Student: The target is a DUF488 domain-containing protein from Natrialbaceae.

Target sequence: MARGTITDASVRAIRHGLADLPADATRIGVLRWPPSRARAVVDETMPELGLPADLLASIRDAAAEMRLQGLCDEGAHNAAWERVGVGEAYRTHLETDADARDALAALDDRVAAGESLVLVCVESTETKRCHRTVLRAALEGVES

Starting minibinder: MSSIIYFLAKQLVEKYQETGSIEEAQNYVESLLEEYGVSEDAWDAILDASKEVFGVDLESLYQ

A model of the two together, with the target as the first chain:
Amino acid sequence: MARGTITDASVRAIRHGLADLPADATRIGVLRWPPSRARAVVDETMPELGLPADLLASIRDAAAEMRLQGLCDEGAHNAAWERVGVGEAYRTHLETDADARDALAALDDRVAAGESLVLVCVESTETKRCHRTVLRAALEGVES
Amino acid sequence: MSSIIYFLAKQLVEKYQETGSIEEAQNYVESLLEEYGVSEDAWDAILDASKEVFGVDLESLYQ
């Protein structure tokens, strides 16, 4: 059996019927603090694959600074992402945190066995950077 | 925007600013939803109001 596919979607896109999701894909919420509204649209949650709390705090603080400097919400978020180095920090988290490593390995085994996945988080990646794109690249074996 | 959505968004933002914790702020607002009989479906509007009216994008903290 061929490897499963990997896609991603936001919670709101799923809730509003705007995500074109494979019928047989397993929806995995990759949120550190999955609220009930996210849990309602996913099959599983893996908080260990969300952003670490200290990284979230750093993004929040940097984004607040950017908004005070006049950037719009999306611009402030993305500039904070760049300033903090979120992509690299999250990649390091996936490589060094025992629970994150175990979760990533488990998902890789499931995909290798033919299970298709949808990685779900809150941000719309059309306008805002999100850790799920780093996670997806790690699962697909794509260099980033 | 309904006055209850505005009130709940204000409570969410103020509790978050007071505690530094999105989890505590969410739990507080969840208790208010129950008290006032407001559906969980209101959360999208509450989060939108927190961003649009109060300038605080709290939804991104759930990542």

All structures, and whether each edit strengthens or weakens binding, are computed predictions that no measurement has confirmed.

What happens with D to A at position 41 and Q to W at position 63 of the binder?

Tutor: The pair is expected to hurt. In the starting binder, D41 only grazes target R15, while Q63 makes backbone hydrogen bonds with target R32 and L51 and nestles against L51, C121, E123 and H131. The variant has no reliable bound pose. Tryptophan may be too bulky there, though the edits cannot be separated. The starting binder remains the parent sequence.

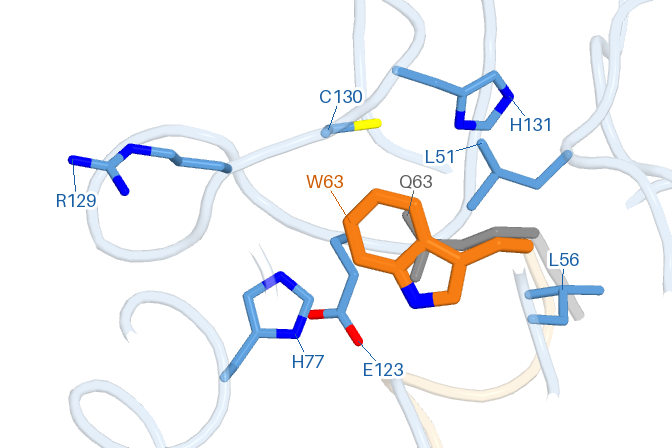
Q to W at position 63 near target L51, E123 and H131, with the old side chain gray, the new one orange and target residues blue. Each close-up shows one of several predicted models, with close polar atoms joined by dashes; the description keeps to bonds found in a majority of the models.

Student: What about Q to I at position 26?

Tutor: That is expected to hurt, so it is dropped. Binder Q26, on helix 2, lightly brushes target P35, S36 and R37. With isoleucine the binder cannot be placed with confidence, perhaps because a nonpolar side chain suits the serine and arginine poorly.

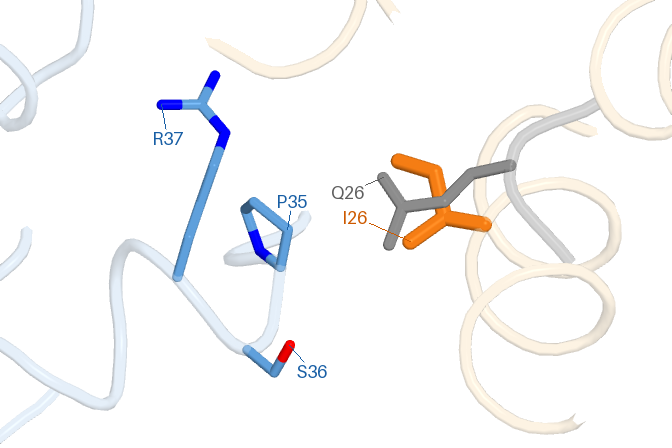
Q to I at position 26, beside target P35, S36 and R37.

Student: And Q to S at position 63?

Tutor: This is expected to help greatly. Serine at the binder's C-terminus keeps the backbone bonds to target R32 and L51 and still rests on L51, but gives up glutamine's contacts with C121, E123 and H131. Binder Y62 gains a backbone bond with target W33. A smaller side chain probably lets the tail settle better along the target's loop. S63 enters the parent sequence.

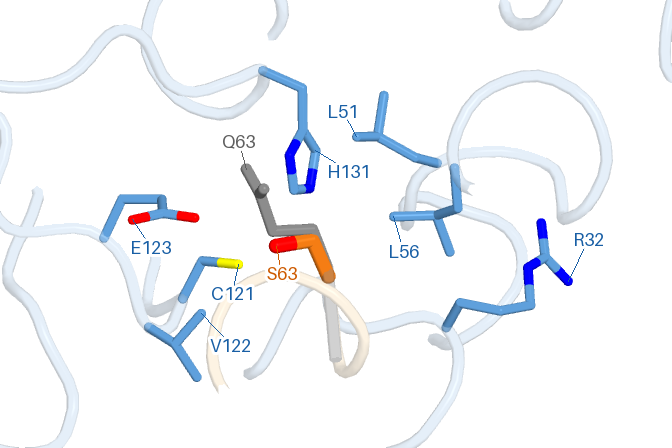
Q to S at position 63, among target R32, L51, C121, E123 and H131.

Student: How does D to Y at position 44 fare with S to K at position 60?

Tutor: It is expected to hurt badly, and neither edit stays. Binder D44, on helix 3, forms salt bridges with target R12 and R15 and a hydrogen bond to H16. Binder S60 hardly reaches target L56, V122 and E123. No dependable pose emerges. Losing an acid while adding a base plausibly works against this arginine-rich surface.

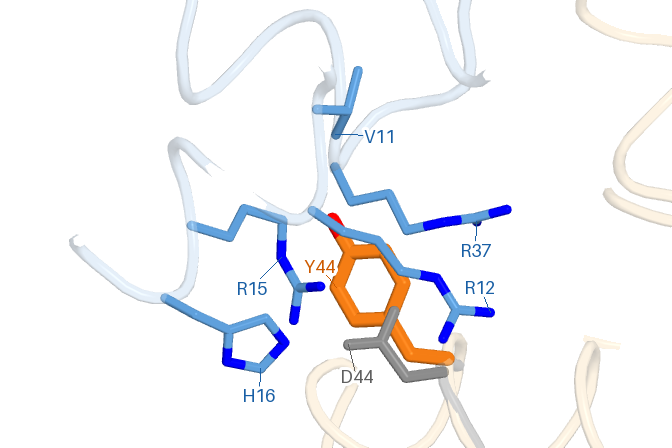
D to Y at position 44, overlaid on the parent's pose near target R12, R15 and H16.

Student: What does D to Y at position 48 do?

Tutor: It is expected to hurt severely. Binder D48, a helical turn from D44, also pairs with target R12. Tyrosine cannot supply that negative charge, which may be why the variant finds no convincing placement. D48 stays.

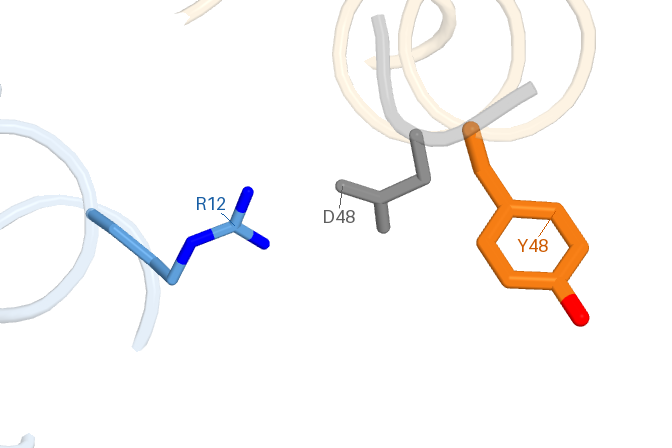
D to Y at position 48, next to target R12.

Student: Suppose D to F at position 44 comes with D to P at position 57?

Tutor: Together they are expected to hurt a great deal, and both are discarded. Phenylalanine removes the acid facing target R12 and R15. Binder D57, in a loop, bridges to target K128 while lying near the like-charged D73, and proline could distort that loop. The new pose is too uncertain to show which matters.

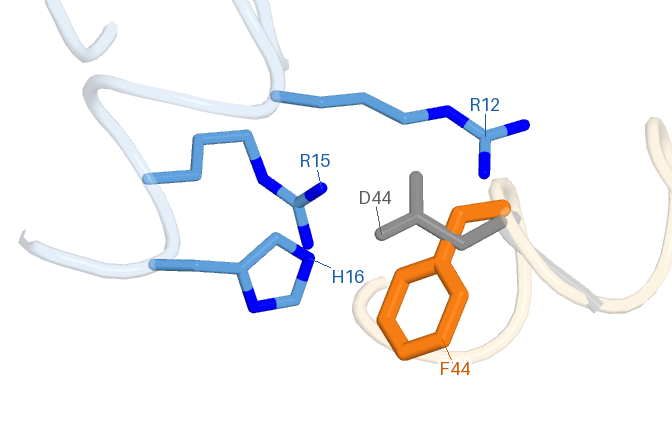
D to F at position 44, superimposed on the parent's pose beside target R12, R15 and H16.

Student: What of W to Y at position 43 plus S to I at position 63?

Tutor: This variant is expected to hurt binding sharply, so the parent sequence stands. Binder W43 lies against target R37, and binder S63 against target L51. No trustworthy pose remains. A smaller ring may cover the arginine less well, or branched isoleucine may crowd the tail.

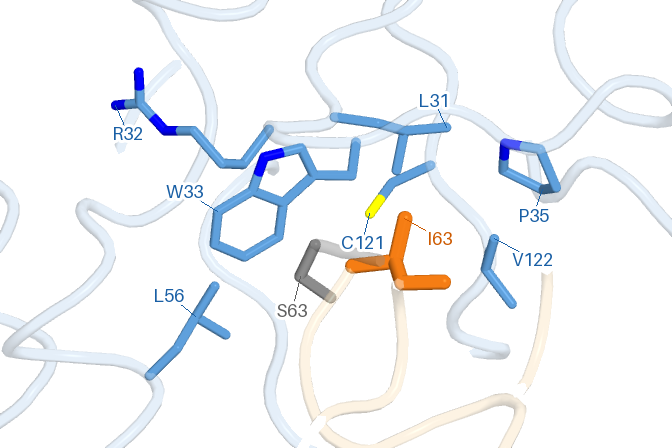
S to I at position 63, near target R32, W33, C121 and V122.

Student: And E to Q at position 23 with V to E at position 56?

Tutor: These are expected to help, and both are carried forward. Binder position 23 leans on target W33 before and after. Binder V56 has no steady partner, whereas E56 makes a salt bridge with target R60. Elsewhere, binder S60 gains a hydrogen bond to target E123, and binder Y16 stops resting on target R60. The new charge pair is a plausible contributor, but neither edit appears alone.

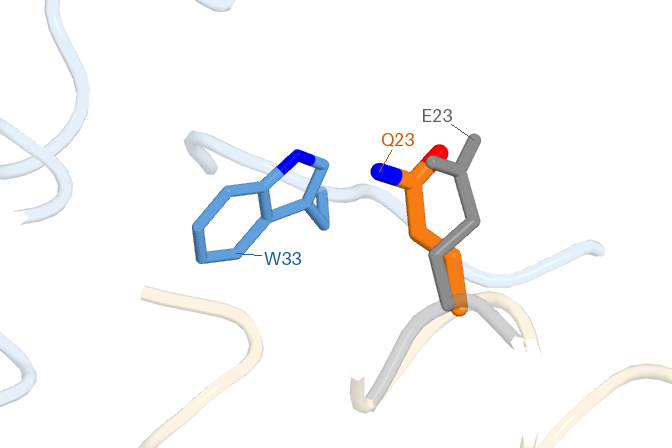
E to Q at position 23, beside target W33.

Student: What follows from K to H at position 51 and D to Y at position 57?

Tutor: They are expected to hurt considerably and are not kept. Binder K51 forms a salt bridge with target D73, as binder D57 does with target K128. The variant has no clear bound arrangement, possibly because both neighbouring charge pairs go at once.

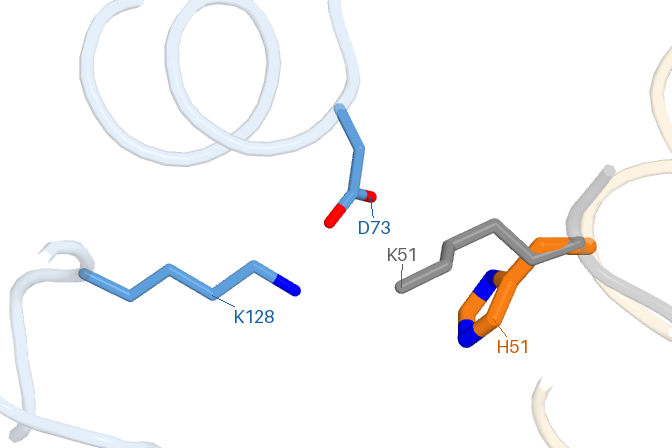
K to H at position 51, laid over the parent's pose near target D73 and K128.

Student: How about A to E at position 45?

Tutor: It is expected to hurt, so alanine stays. Neither side chain makes lasting contact with the target from this spot on helix 3. Binder S60 loses its hydrogen bond to target E123, but nothing at the edited position explains the result.

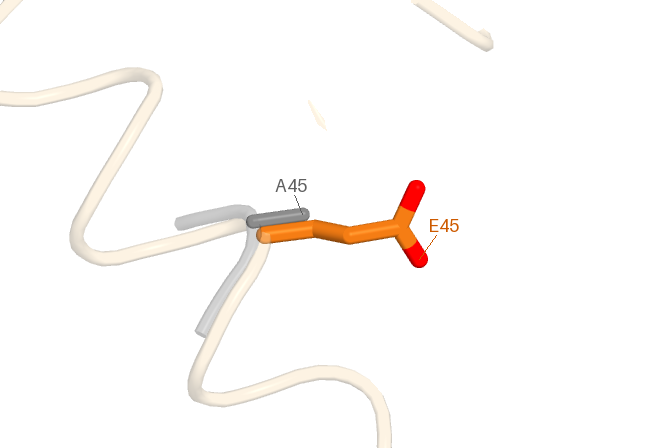
A to E at position 45, with no target residue close enough to draw.

Student: What if the edit is S to Q at position 63?

Tutor: The reversal is expected to hurt greatly. Glutamine keeps the backbone bonds and regains its contacts with target C121, E123 and H131. Binder Y16 gains a hydrogen bond to target R60, while binder S60 loses its own to target E123. The extra contacts apparently do not repay the cost of fitting a longer polar side chain here. Serine is retained.

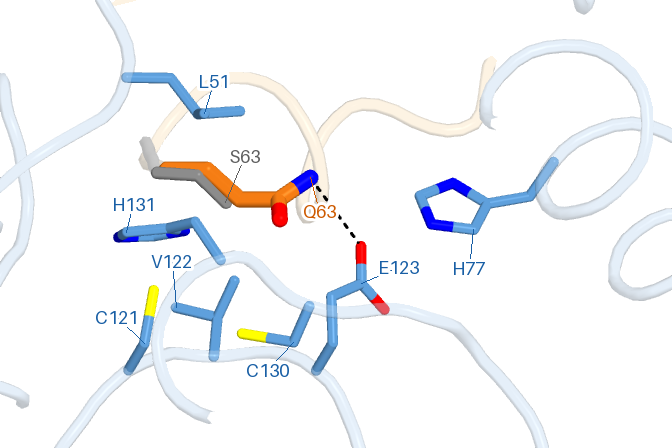
S to Q at position 63, among target L51, C121, E123 and H131.

Student: And Q to D at position 26 together with D to H at position 57?

Tutor: That combination is expected to help. At binder position 26, a hydrogen bond to target R37 becomes a salt bridge. Binder H57 gives up the bridge to target K128 but no longer puts an acid beside target D73. It lies against target R67 and D73 and makes a backbone hydrogen bond to R60.

Binder K51 also loses its closeness to the like-charged target K128, although the links from binder E56 to target R60 and binder S60 to target E123 disappear. Better charge matching overall may explain the gain. Both edits join the parent sequence.

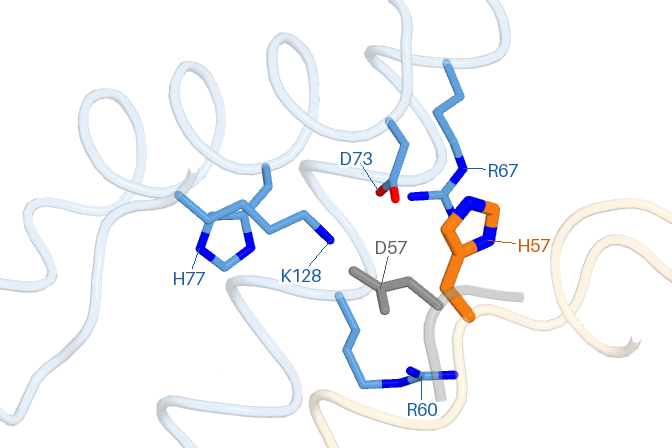
D to H at position 57, near target R60, R67, D73 and K128.

Student: On this parent sequence, what does S to Q at position 63 do?

Tutor: Again it is expected to hurt. Glutamine adds contacts with target C121 and E123, but the binder shifts around target W33: its Q23 and D26 gain contacts there, while its I22 loses packing and Y62 loses the backbone bond. This fits the idea that serine seats the tail better, and S63 stays.

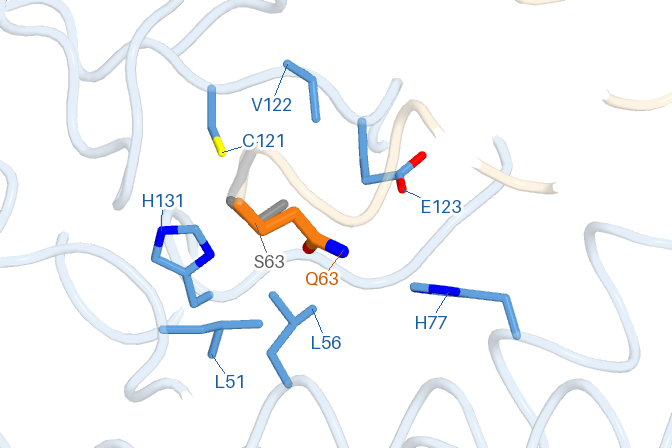
S to Q at position 63, beside target L51, C121 and E123.

Student: What about E to D at position 30 with H to D at position 57?

Tutor: The two are expected to hurt and are left behind. Binder E30 hydrogen-bonds to target S36, which the shorter aspartate scarcely reaches. Binder D57 keeps the backbone bond to target R60 and recovers the bridge to K128, and binder E56 pairs with target R60 again. However, D57 sits near the target's acidic D73 and E123, and binder K51 near target K128. Repulsion, lost packing or shorter reach could each contribute.

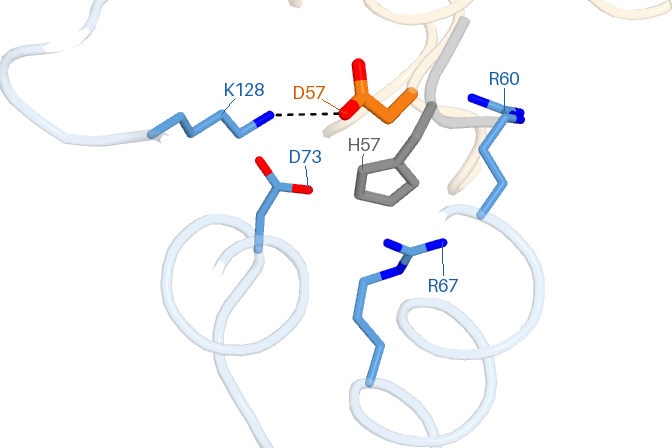
H to D at position 57, near target R60, R67, D73 and K128.

Student: How do E to L at position 30 and W to Q at position 43 fare?

Tutor: They are expected to hurt heavily, so neither is adopted. Leucine's side chain cannot hydrogen-bond to target S36, and glutamine lacks the broad ring that lies against target R37. Either loss might account for the absence of a reliable pose.

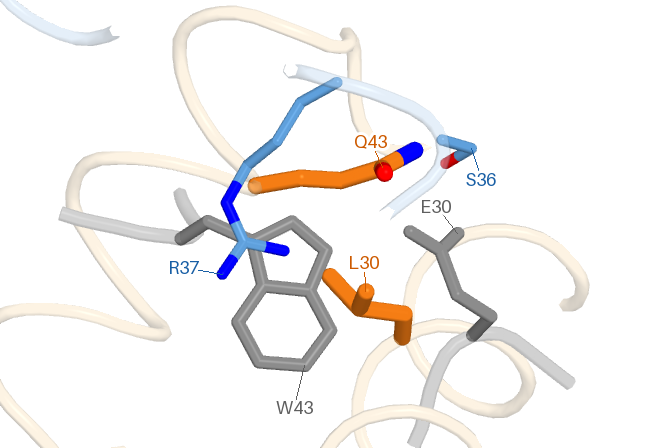
E to L at position 30 and W to Q at position 43, overlaid on the parent's pose by target S36 and R37.

Student: And D to A at position 44?

Tutor: Even alone, this is expected to hurt badly. In the parent sequence, D44 presses against target R12, forms a salt bridge with it and hydrogen-bonds to H16. Alanine leaves the binder's placement uncertain. Since it adds no bulk, the missing carboxylate is the likely cause. D44 is kept.

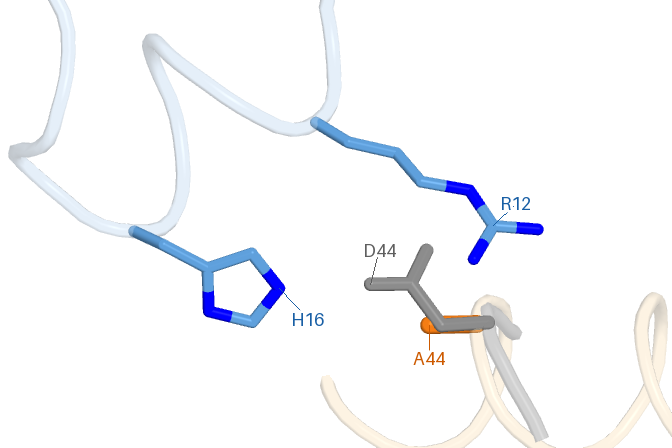
D to A at position 44, superimposed on the parent's pose near target R12 and H16.

Student: What does L to W at position 47 bring?

Tutor: It is expected to hurt severely, and leucine stays. Both side chains only skim target R12 and R37, and binder Y62 loses a hydrogen bond to target R37. The large ring may disturb its neighbours, but the contacts do not fully explain so large an effect.

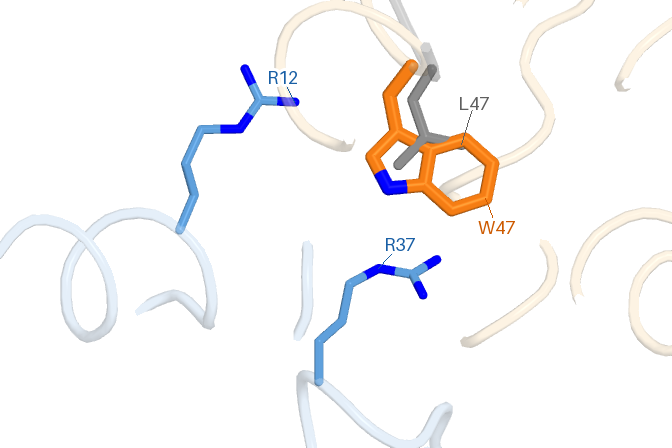
L to W at position 47, near target R12 and R37.

Student: And L to G at position 47 with K to L at position 51?

Tutor: This pair is expected to hurt greatly and is set aside. Glycine has no steady target contact and may loosen helix 3. Binder L51 still touches target D73 but cannot form the salt bridge. Binder Y16, D44 and G55 gain contacts, yet binder H57 loses its hold on target R60 and R67, and binder E59 its bridge to target R12. Either edit could be responsible.

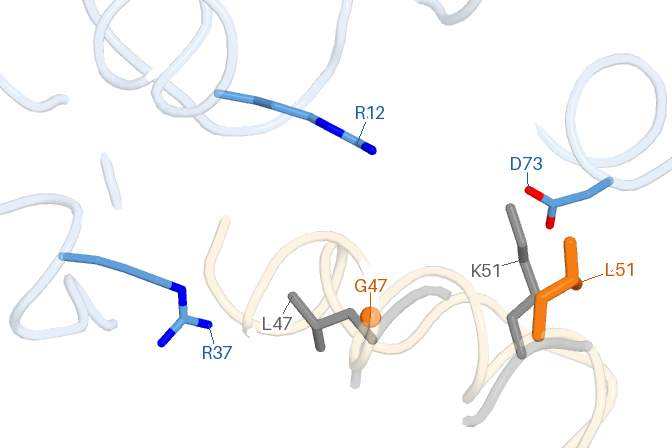
L to G at position 47 and K to L at position 51, with target R12, R37 and D73.

Student: Which design comes out best overall?

Tutor: The current parent sequence, which is predicted to bind far better than the start and has a confidently modelled interface. It carries E to Q at position 23, Q to D at position 26, V to E at position 56, D to H at position 57 and Q to S at position 63.

Final sequence: MSSIIYFLAKQLVEKYQETGSIQEADNYVESLLEEYGVSEDAWDAILDASKEVFGEHLESLYS

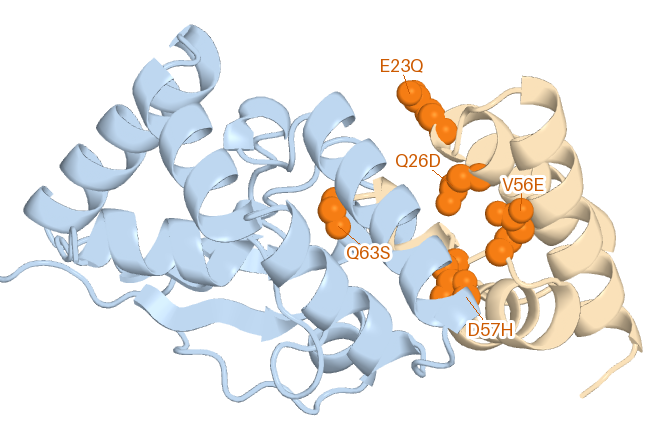
The whole final complex, with the target pale blue, the binder pale orange and side chains that differ from the start as orange spheres.

Student: So what does this target want from a binder?

Tutor: The predictions favor acids facing its arginines: binder D44, D48 and E59 around target R12, binder D41 by target R15, and binder D26 by target R37. Single edits support D44 and D48 most directly. They also favor a small residue, serine, at binder position 63, where the backbone of Y62 and S63 pairs with target R32, W33 and L51.

With less certainty, since the evidence comes from paired edits, they favor binder W43 against target R37, binder E30 reaching target S36, and binder K51 and H57 beside target D73. In the modelled complex, binder I22, Q23 and Y62 cover target W33, and binder L61 meets target R60.

On the binder, they disfavor removing the acids at 44 or 48, a longer side chain at 63, isoleucine at 26, glutamate at 45 and tryptophan at 47, even though positions 45 and 47 make little or no contact with the target.